Mutations in an antibody Fv against a DUF1735 domain-containing protein

The starting design is an antibody Fv modelled against strands and loops of a DUF1735 domain-containing protein from Bacteroidota. Every structure and binding outcome here is computed rather than measured.

Starting design: VH: QVQLVQSGAEVKKPGASVKVSCKGSGYTFNDYAMHWVRQAPGQRLEWIGEINHKYGEIYYNQKFKGRVTLTVDISASTAYMELSSLRSEDTAVYYCARKKLAKKPENGFDVWGQGTLVTVSS VL: DVVMTQSPLSLPVTPGEPASISCRSSQSLLLSNGNNLLNWYLQKPGQSPQLLIYGGSNRFSGVPDRFSGSGSGTDFTLKISRVEAEDVGVYYCMQSAEIPRTFGQGTKVEIK

Target: MAITLWSACKKDYPVDEDGLLITSRTECYVSNFELLGTDYVTVRTKAAVIDTLAQTIRVEVFNGTDLKNLYPQFSLITDAKLDPKIVGKVDFSNLASPKVWTVVSGNRQVRKPYTVYITVQPR

Modelled complex:
């Protein structure tokens, strides 16, 4: 009898260092990106353009936006997480140095960095 | 006194959008994620999505295919759920419910809003 | 999606008698710390759901001790040791192991 004692394949859900479940999912992408001002109203002029092949996010904000005090939000594929964590507001004022967040898959084995490019709506 | 108070009932036509608000009071708003759950007449509860606004992470039920948008106004302690391209089968009571943000995934939804009836009819 | 299956779907009870509700999941909900990613809610007539049990067996604050949850992995039970009139409503189990979070069909408990 080939021993197929895979009882060790029983699904016990381990947790990662953040206390989040580790699953079997390998998917690793952003489906939407929101950017809020200090009033928690969107500063985007239109939906962000997300390229999952290039791993880029391009977002245009209203002219006059306070780029130093923004709250980014990522809509993530099932079970993924961000690295680093976003804690509080983020300063996007250095447009020449775009920020990067890594999406980490549910199984924690696939990591895909996303670069966020901000442009300001022309006057 | 911890509570979640939702906006009033809405009547919409197919193809329109609805935005339901959920105002929290009596607790530290950033210590909890907000979940949204709906219940069509005579049907089971159905999870819509969750927003962990402290960490900027949002998760959706793929059944809604990007028709749902979750947002939060932290300064007003208010969460919002917007559902677009409404269909008659979207007629339901929509609930907000909080879950404590902690390294305890076994925690439940310990406070629920009173529900918001959204009726979609031609 | 994780499928949650409750039985029975309708449970008429005589006040003072015990009640038992079964919930089964299509996959294990067991956490590595021994808790389960399974909650029980009660929706009383005309009300929002309220949390009864979290983690499979942990009674939420303020819930009477006549309510108890048991089971592990895929099979779970909610027991009411002596049903009272205020316990009528629809009981739901919910899994929080995977997205989307999913509920059972509900078990309607009513006085006969």
């Amino acid at each position: 009898m080939a021993i197929t004692l895979w009882s060790a394949c029983k699904k016990d859900y381990p947790v990662d260092e953040d206390g989040l479940l580790i699953t079997s999912r390998t998917e690793c992408y952003v489906s939407n990106f929101e950017l809020l001002g200090t009033d928690y109203v969107t500063v985007r002029t239109k939906a962000a353009v997300i390229d999952t092949l290039a791993q880029t996010i391009r977002v245009e904000v209203f002219n006059g936006t306070d780029l130093k005090n923004l709250y980014p939000q990522f809509s993530l594929i099932t079970d993924a997480k961000l690295d680093p964590k976003i804690v509080g507001k983020v300063d996007f004022s250095n447009l020449a140095s775009p920020k990067v967040w890594t999406v980490v898959s549910g199984n924690r084995q696939v990591r895909k960095p996303y670069t966020v490019y901000i442009t300001v709506q022309p006057r | 006194q911890v509570q979640l108070v939702q906006s009033g009932a809405e009547v919409k036509k197919p193809g329109a959008s609805v935005k339901v608000s959920c105002k929290g009071s009596g607790y530290t708003f950033n210590d909890y994620a907000m979940h949204w759950v709906r219940q069509a007449p005579g049907q089971r509860l159905e999870w819509i999505g969750e927003i962990n606004h402290k960490y900027g992470e949002i998760y959706y039920n793929q059944k809604f295919k990007g028709r749902v948008t979750l947002t939060v106004d932290i300064s007003a302690s208010t969460a919002y759920m917007e559902l677009s391209s409404l269909r008659s089968e979207d007629t339901a009571v929509y609930y907000c419910a909080r879950k404590k943000l902690a390294k305890k995934p076994e925690n439940g939804f310990d406070v629920w809003g009173q529900g918001t009836l959204v009726t979609v009819s031609s | 999606d994780v499928v949650m299956t409750q039985s029975p779907l309708s449970l008429p009870v005589t006040p003072g008698e015990p009640a038992s509700i079964s919930c089964r999941s299509s996959q294990s909900l067991l956490l590595s710390n021994g808790n389960n990613l399974l909650n029980w809610y009660l929706q009383k007539p005309g009300q929002s759901p309220q949390l009864l049990i979290y983690g499979g067996s942990n009674r939420f604050s303020g819930v009477p001790d006549r309510f108890s949850g048991s089971g592990s992995g895929t099979d779970f039970t909610l027991k009411i040791s002596r049903v009272e009139a205020e316990d009528v409503g629809v009981y739901y189990c919910m899994q929080s192991a995977e997205i989307p979070r999913t509920f059972g069909q509900g078990t309607k408990v009513e006085i006969k």

Binder residues carry H: or L: for the heavy or light chain, and target residues have no prefix. Numbering is sequential along each chain.

In CDR-H2, H:G56 and H:I58 pair backbone to backbone with the target strand containing F74 and L76, while the heavy framework rests on Y40. CDR-H3 meets the loop from E17 to L21, and the light chain gathers around Y13. This design is the initial running best.

Q: How would H:Y55->S change the interaction with the target?

A: It is predicted to weaken it. This CDR-H2 tyrosine lies against K85 in a target loop, and with serine the complex cannot be modelled confidently. Serine is probably too small to replace the surface that the ring offers the lysine.

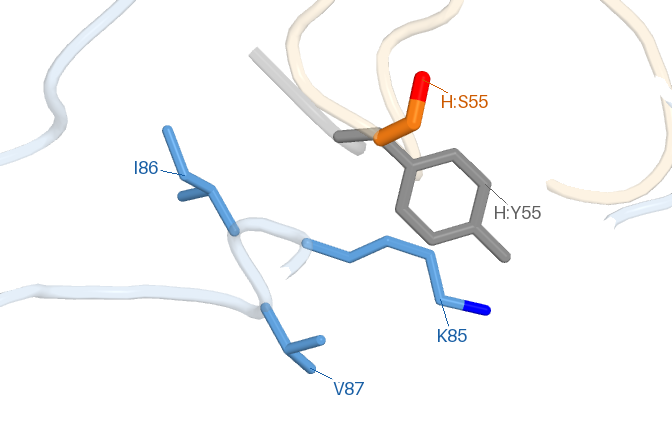
H:Y55->S, with the old side chain gray, the new one orange, and target residues K85, I86 and V87 blue. In every panel, a dashed line is a polar contact in that particular model; a bond that most other predictions lack is treated as absent in the text.

Q: Does L:L37->F affect how the binder binds the target?

A: It seems to: predicted binding weakens. The CDR-L1 leucine makes a hydrophobic contact with L21, whereas the mutant has no reliable placement. Phenylalanine is also hydrophobic, so size or shape is the likelier problem.

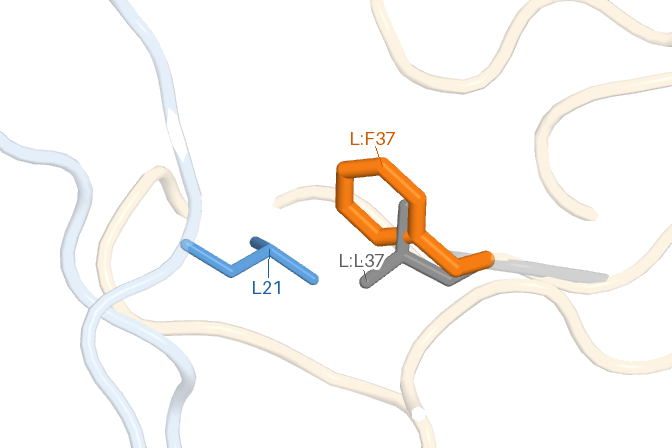
L:L37->F laid onto the earlier design's pose, beside target L21.

Q: Does L:L31->F favour binding or disfavour it?

A: Disfavours it, in the prediction. This CDR-L1 leucine only grazes Y13, V15 and L21, yet phenylalanine leaves the docking uncertain. Such light contacts do not explain the loss, though the ring may lack room.

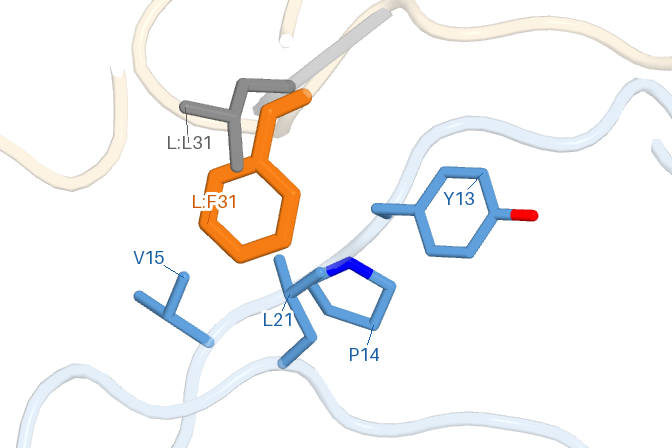
L:L31->F overlaid on the earlier pose, with target Y13, P14, V15 and L21.

Q: Is H:Y55->D a gain, a loss, or neutral for binding?

A: A predicted loss. Aspartate could in principle pair with K85, but no dependable binding arrangement emerges. A short acidic side chain apparently cannot substitute for the ring's packing on that lysine.

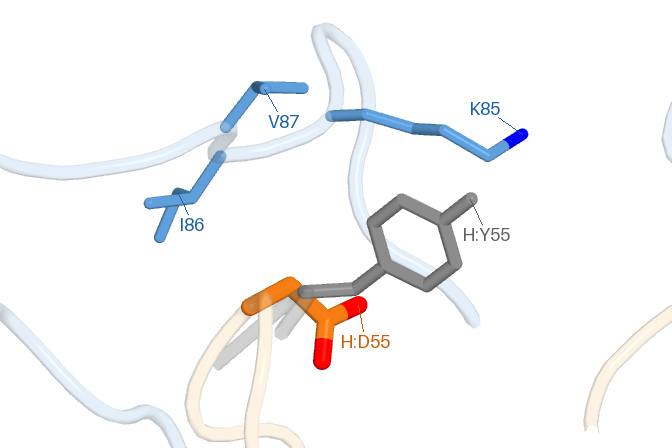
H:Y55->D overlaid on the earlier pose, with target K85, I86 and V87.

Q: Tell me what H:P105->Q does to affinity for the target.

A: Lowers it, as computed. The CDR-H3 proline sits against L21, and the glutamine mutant finds no clear position on the target. Proline supplies a nonpolar ring and restrains the backbone, and losing either could matter.

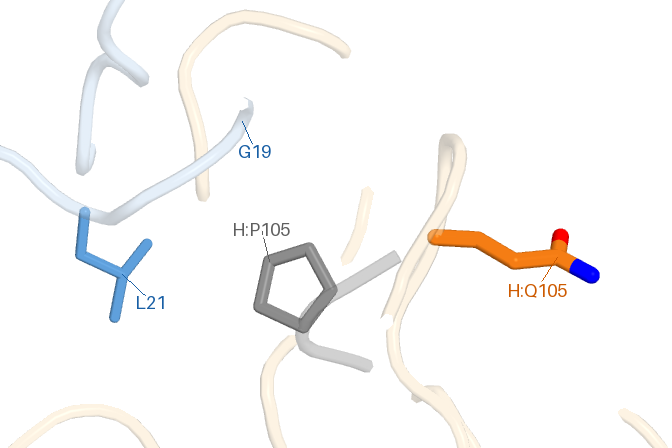
H:P105->Q overlaid on the earlier pose, with target G19 and L21.

Q: What does L:I99->K do to the binder's affinity for the target?

A: Raises the predicted affinity, and this mutant becomes the running best. The CDR-L3 isoleucine leans on T78, while lysine only brushes R25, T78 and D79. With less packing, the benefit may come from a flexible positive side chain suiting a polar patch that includes the acidic D79.

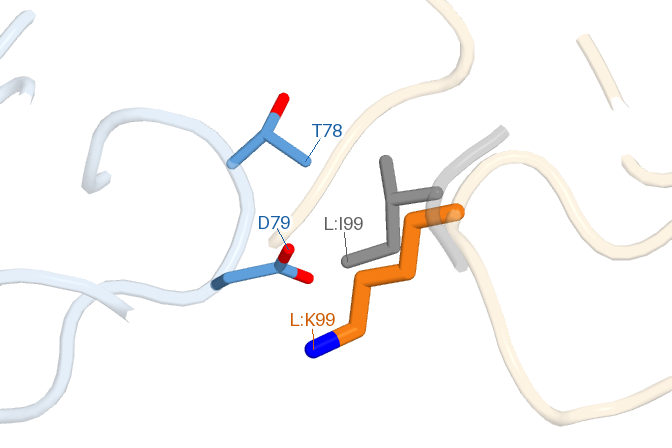
L:I99->K with target T78 and D79.

Q: How would L:K99->Y change the interaction with the target?

A: It is predicted to weaken it greatly, so lysine stays. In place of lysine's light contacts with R25, T78 and D79 comes an uncertain complex. The lost charge, the rigid ring or both may be responsible.

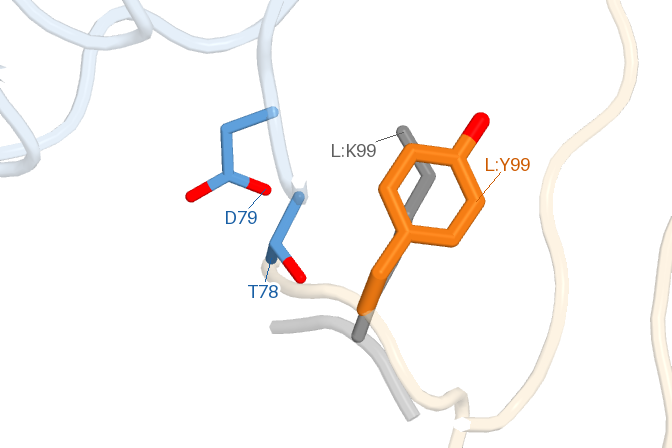
L:K99->Y with target T78 and D79.

Q: Tell me whether H:G56->E affects how the binder binds the target.

A: It seems to: modelled binding weakens sharply. The glycine's backbone hydrogen-bonds to that of F74, and with glutamate the Fv cannot be placed reliably. An added side chain plausibly crowds or distorts this strand pairing.

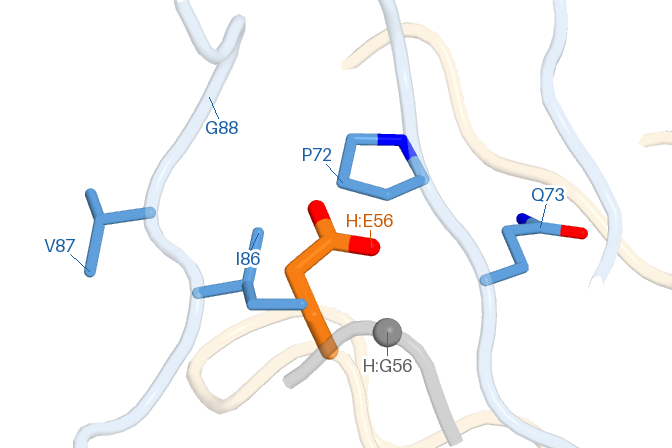
H:G56->E with target P72, Q73, I86, V87 and G88.

Q: Does H:G56->D favour binding or disfavour it?

A: It is predicted to disfavour it strongly. Again, a complex with the F74 backbone bond gives way to an unresolved one. Shortening the acid is no remedy, which suggests a need for glycine's small size or flexibility, although negative charge could also be at fault.

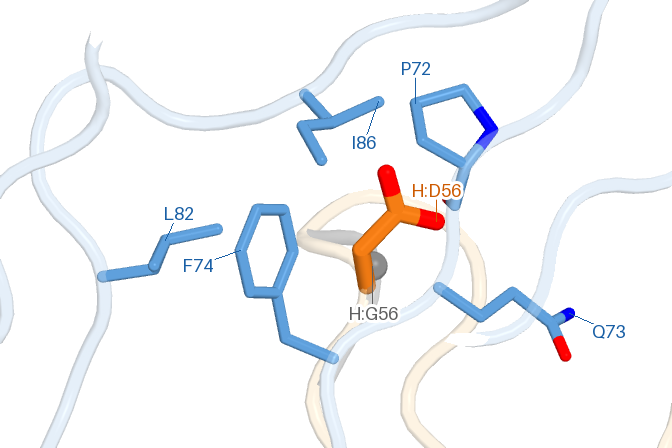
H:G56->D overlaid on the earlier pose, with target P72, Q73, F74, L82 and I86.

Q: Label L:S96->G as gain, loss, or neutral with respect to binding.

A: A computed gain, and it joins L:K99 in the running best. Serine and glycine at this CDR-L3 position both just skim L21, so the contacts do not explain it. Glycine may let the loop settle more comfortably.

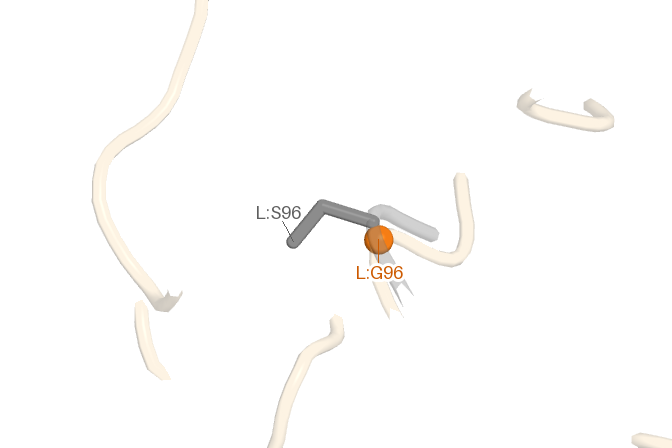
L:S96->G, with no target residue close enough to be drawn.

Q: Tell me what H:Y59->W does to affinity for the target.

A: Raises it in the model, and the mutation is carried forward. Both aromatics at this CDR-H2 position press against L76 and hydrogen-bond to the backbone of A80. Tryptophan keeps a hydrogen-bond donor, and its larger ring may fill the site better.

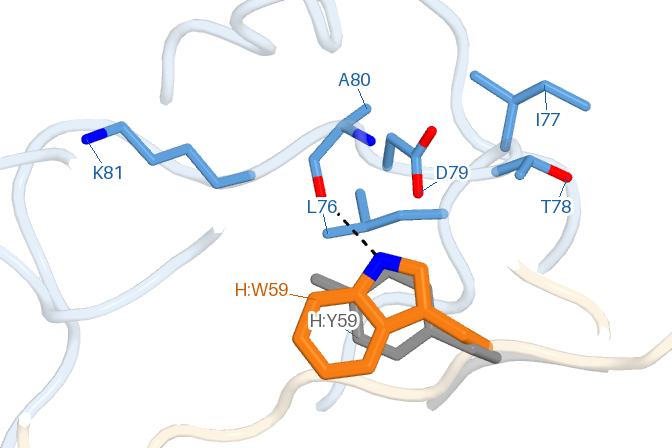
H:Y59->W with the target stretch from L76 to K81.

Q: What does H:N52->R do to the binder's affinity for the target?

A: Raises the expected affinity, giving a new running best. This CDR-H2 asparagine has no consistent target contact, whereas arginine reaches L20. Elsewhere, L:S32 gains a hydrogen bond to the Y13 backbone. These additions seem to outweigh placing a positive charge near K85.

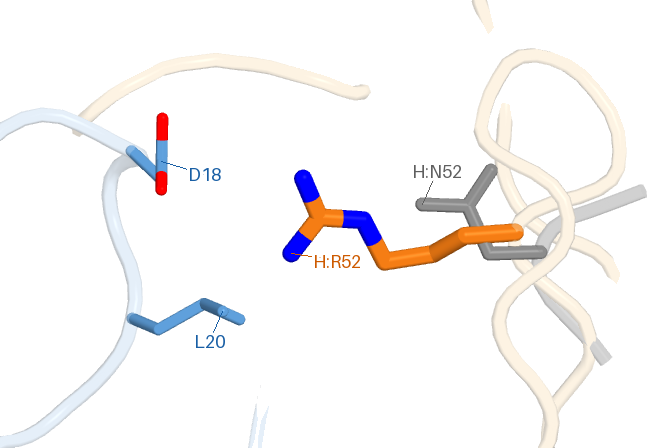
H:N52->R with target D18 and L20.

Q: How would H:K103->V change the interaction with the target?

A: By prediction, it likely wouldn't change its strength, and lysine is kept. The CDR-H3 lysine lies along E17 and G19 and hydrogen-bonds to the E17 backbone. Valine retains only the G19 contact, and L:S32 loses its added bond to Y13. The lost interactions apparently contribute little on balance.

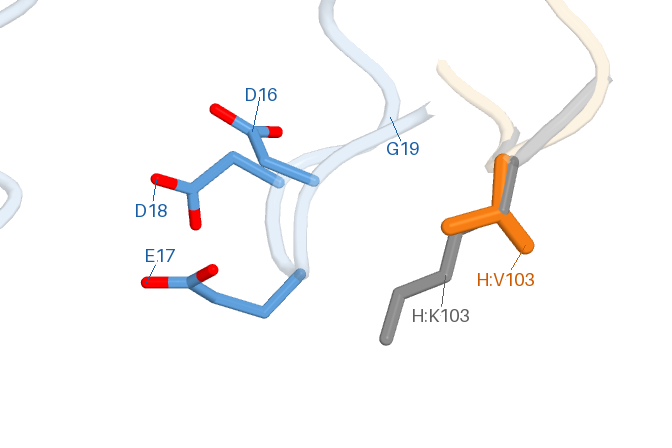
H:K103->V with target D16, E17, D18 and G19.

Q: Tell me whether L:S32->F affects how the binder binds the target.

A: It doesn't appear to alter predicted binding, so serine stays. Both CDR-L1 residues pair backbone to backbone with Y13. Phenylalanine gives up serine's additional bond to Y13 but rests on V15, while L:L30 gains contact with D12. The exchange may roughly cancel out.

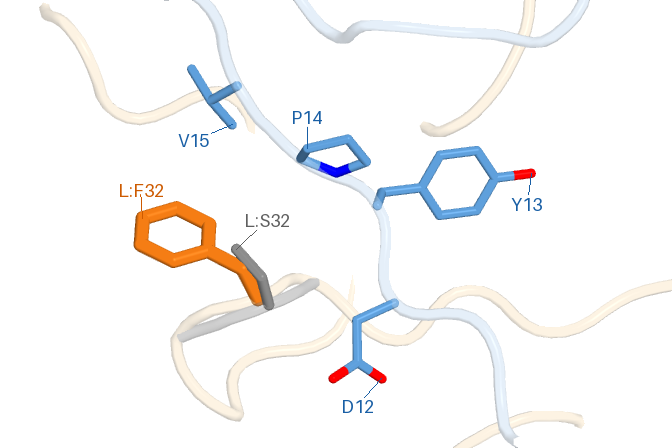
L:S32->F with target D12, Y13, P14 and V15.

Q: Does H:Y55->I favour binding or disfavour it?

A: Disfavours it, as modelled. In the running best, tyrosine covers K85 and V87. Isoleucine scarcely reaches I86, and the added bond from L:S32 to Y13 disappears. Hydrophobicity alone seems insufficient without the ring's reach and flat face.

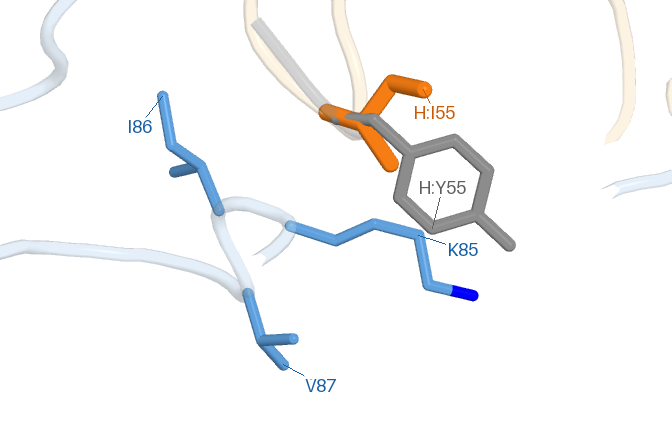
H:Y55->I with target K85, I86 and V87.

Q: Is H:Y55->F a gain, a loss, or neutral for binding?

A: Neutral in the prediction, and tyrosine remains. Phenylalanine keeps the K85 contact but not the one with V87. Set beside serine, aspartate and isoleucine, this suggests that the aromatic ring matters and the hydroxyl is dispensable.

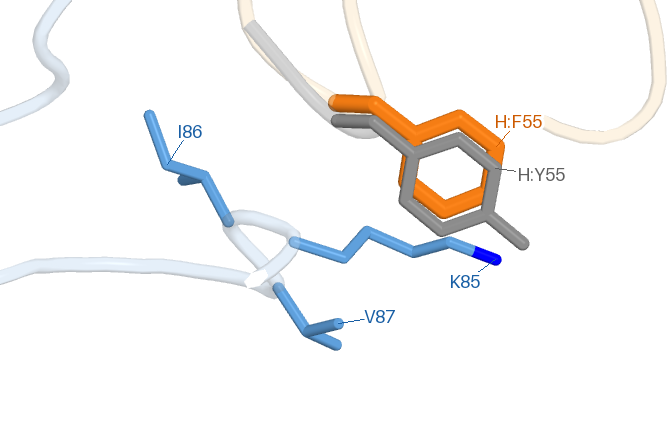
H:Y55->F with target K85, I86 and V87.

The best design overall is H:N52->R + H:Y59->W + L:S96->G + L:I99->K. It is predicted to bind far better than the start, with a confidently modelled interface in which L:K99 forms a salt bridge with D79 and H:W59 also contacts L20.

Final design: VH: QVQLVQSGAEVKKPGASVKVSCKGSGYTFNDYAMHWVRQAPGQRLEWIGEIRHKYGEIWYNQKFKGRVTLTVDISASTAYMELSSLRSEDTAVYYCARKKLAKKPENGFDVWGQGTLVTVSS VL: DVVMTQSPLSLPVTPGEPASISCRSSQSLLLSNGNNLLNWYLQKPGQSPQLLIYGGSNRFSGVPDRFSGSGSGTDFTLKISRVEAEDVGVYYCMQGAEKPRTFGQGTKVEIK

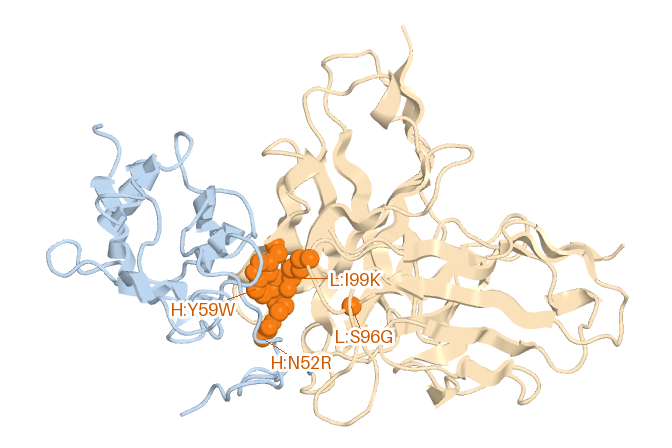
The whole final complex, with the target pale blue, the binder pale orange and side chains that differ from the start as orange spheres.

The predictions favour a binder whose CDR-H2 pairs with the target backbone at F74 and L76 through H:G56 and H:I58. Around that pairing, they prefer an aromatic ring at H:55 against K85, tryptophan at H:59 against L76, and a long arginine at H:52 reaching L20. In the light chain, CDR-L1 holds the Y13 backbone, while CDR-L3 does better with glycine at L:96 and lysine at L:99 near D79. Around L21, they favour keeping H:P105, L:L31 and L:L37.

Valine at H:103 and phenylalanine at L:32 are tolerated without benefit. The predictions argue most strongly against acids at H:56 and tyrosine at L:99, and also against losing the ring at H:55, glutamine at H:105, and phenylalanine at L:31 or L:37.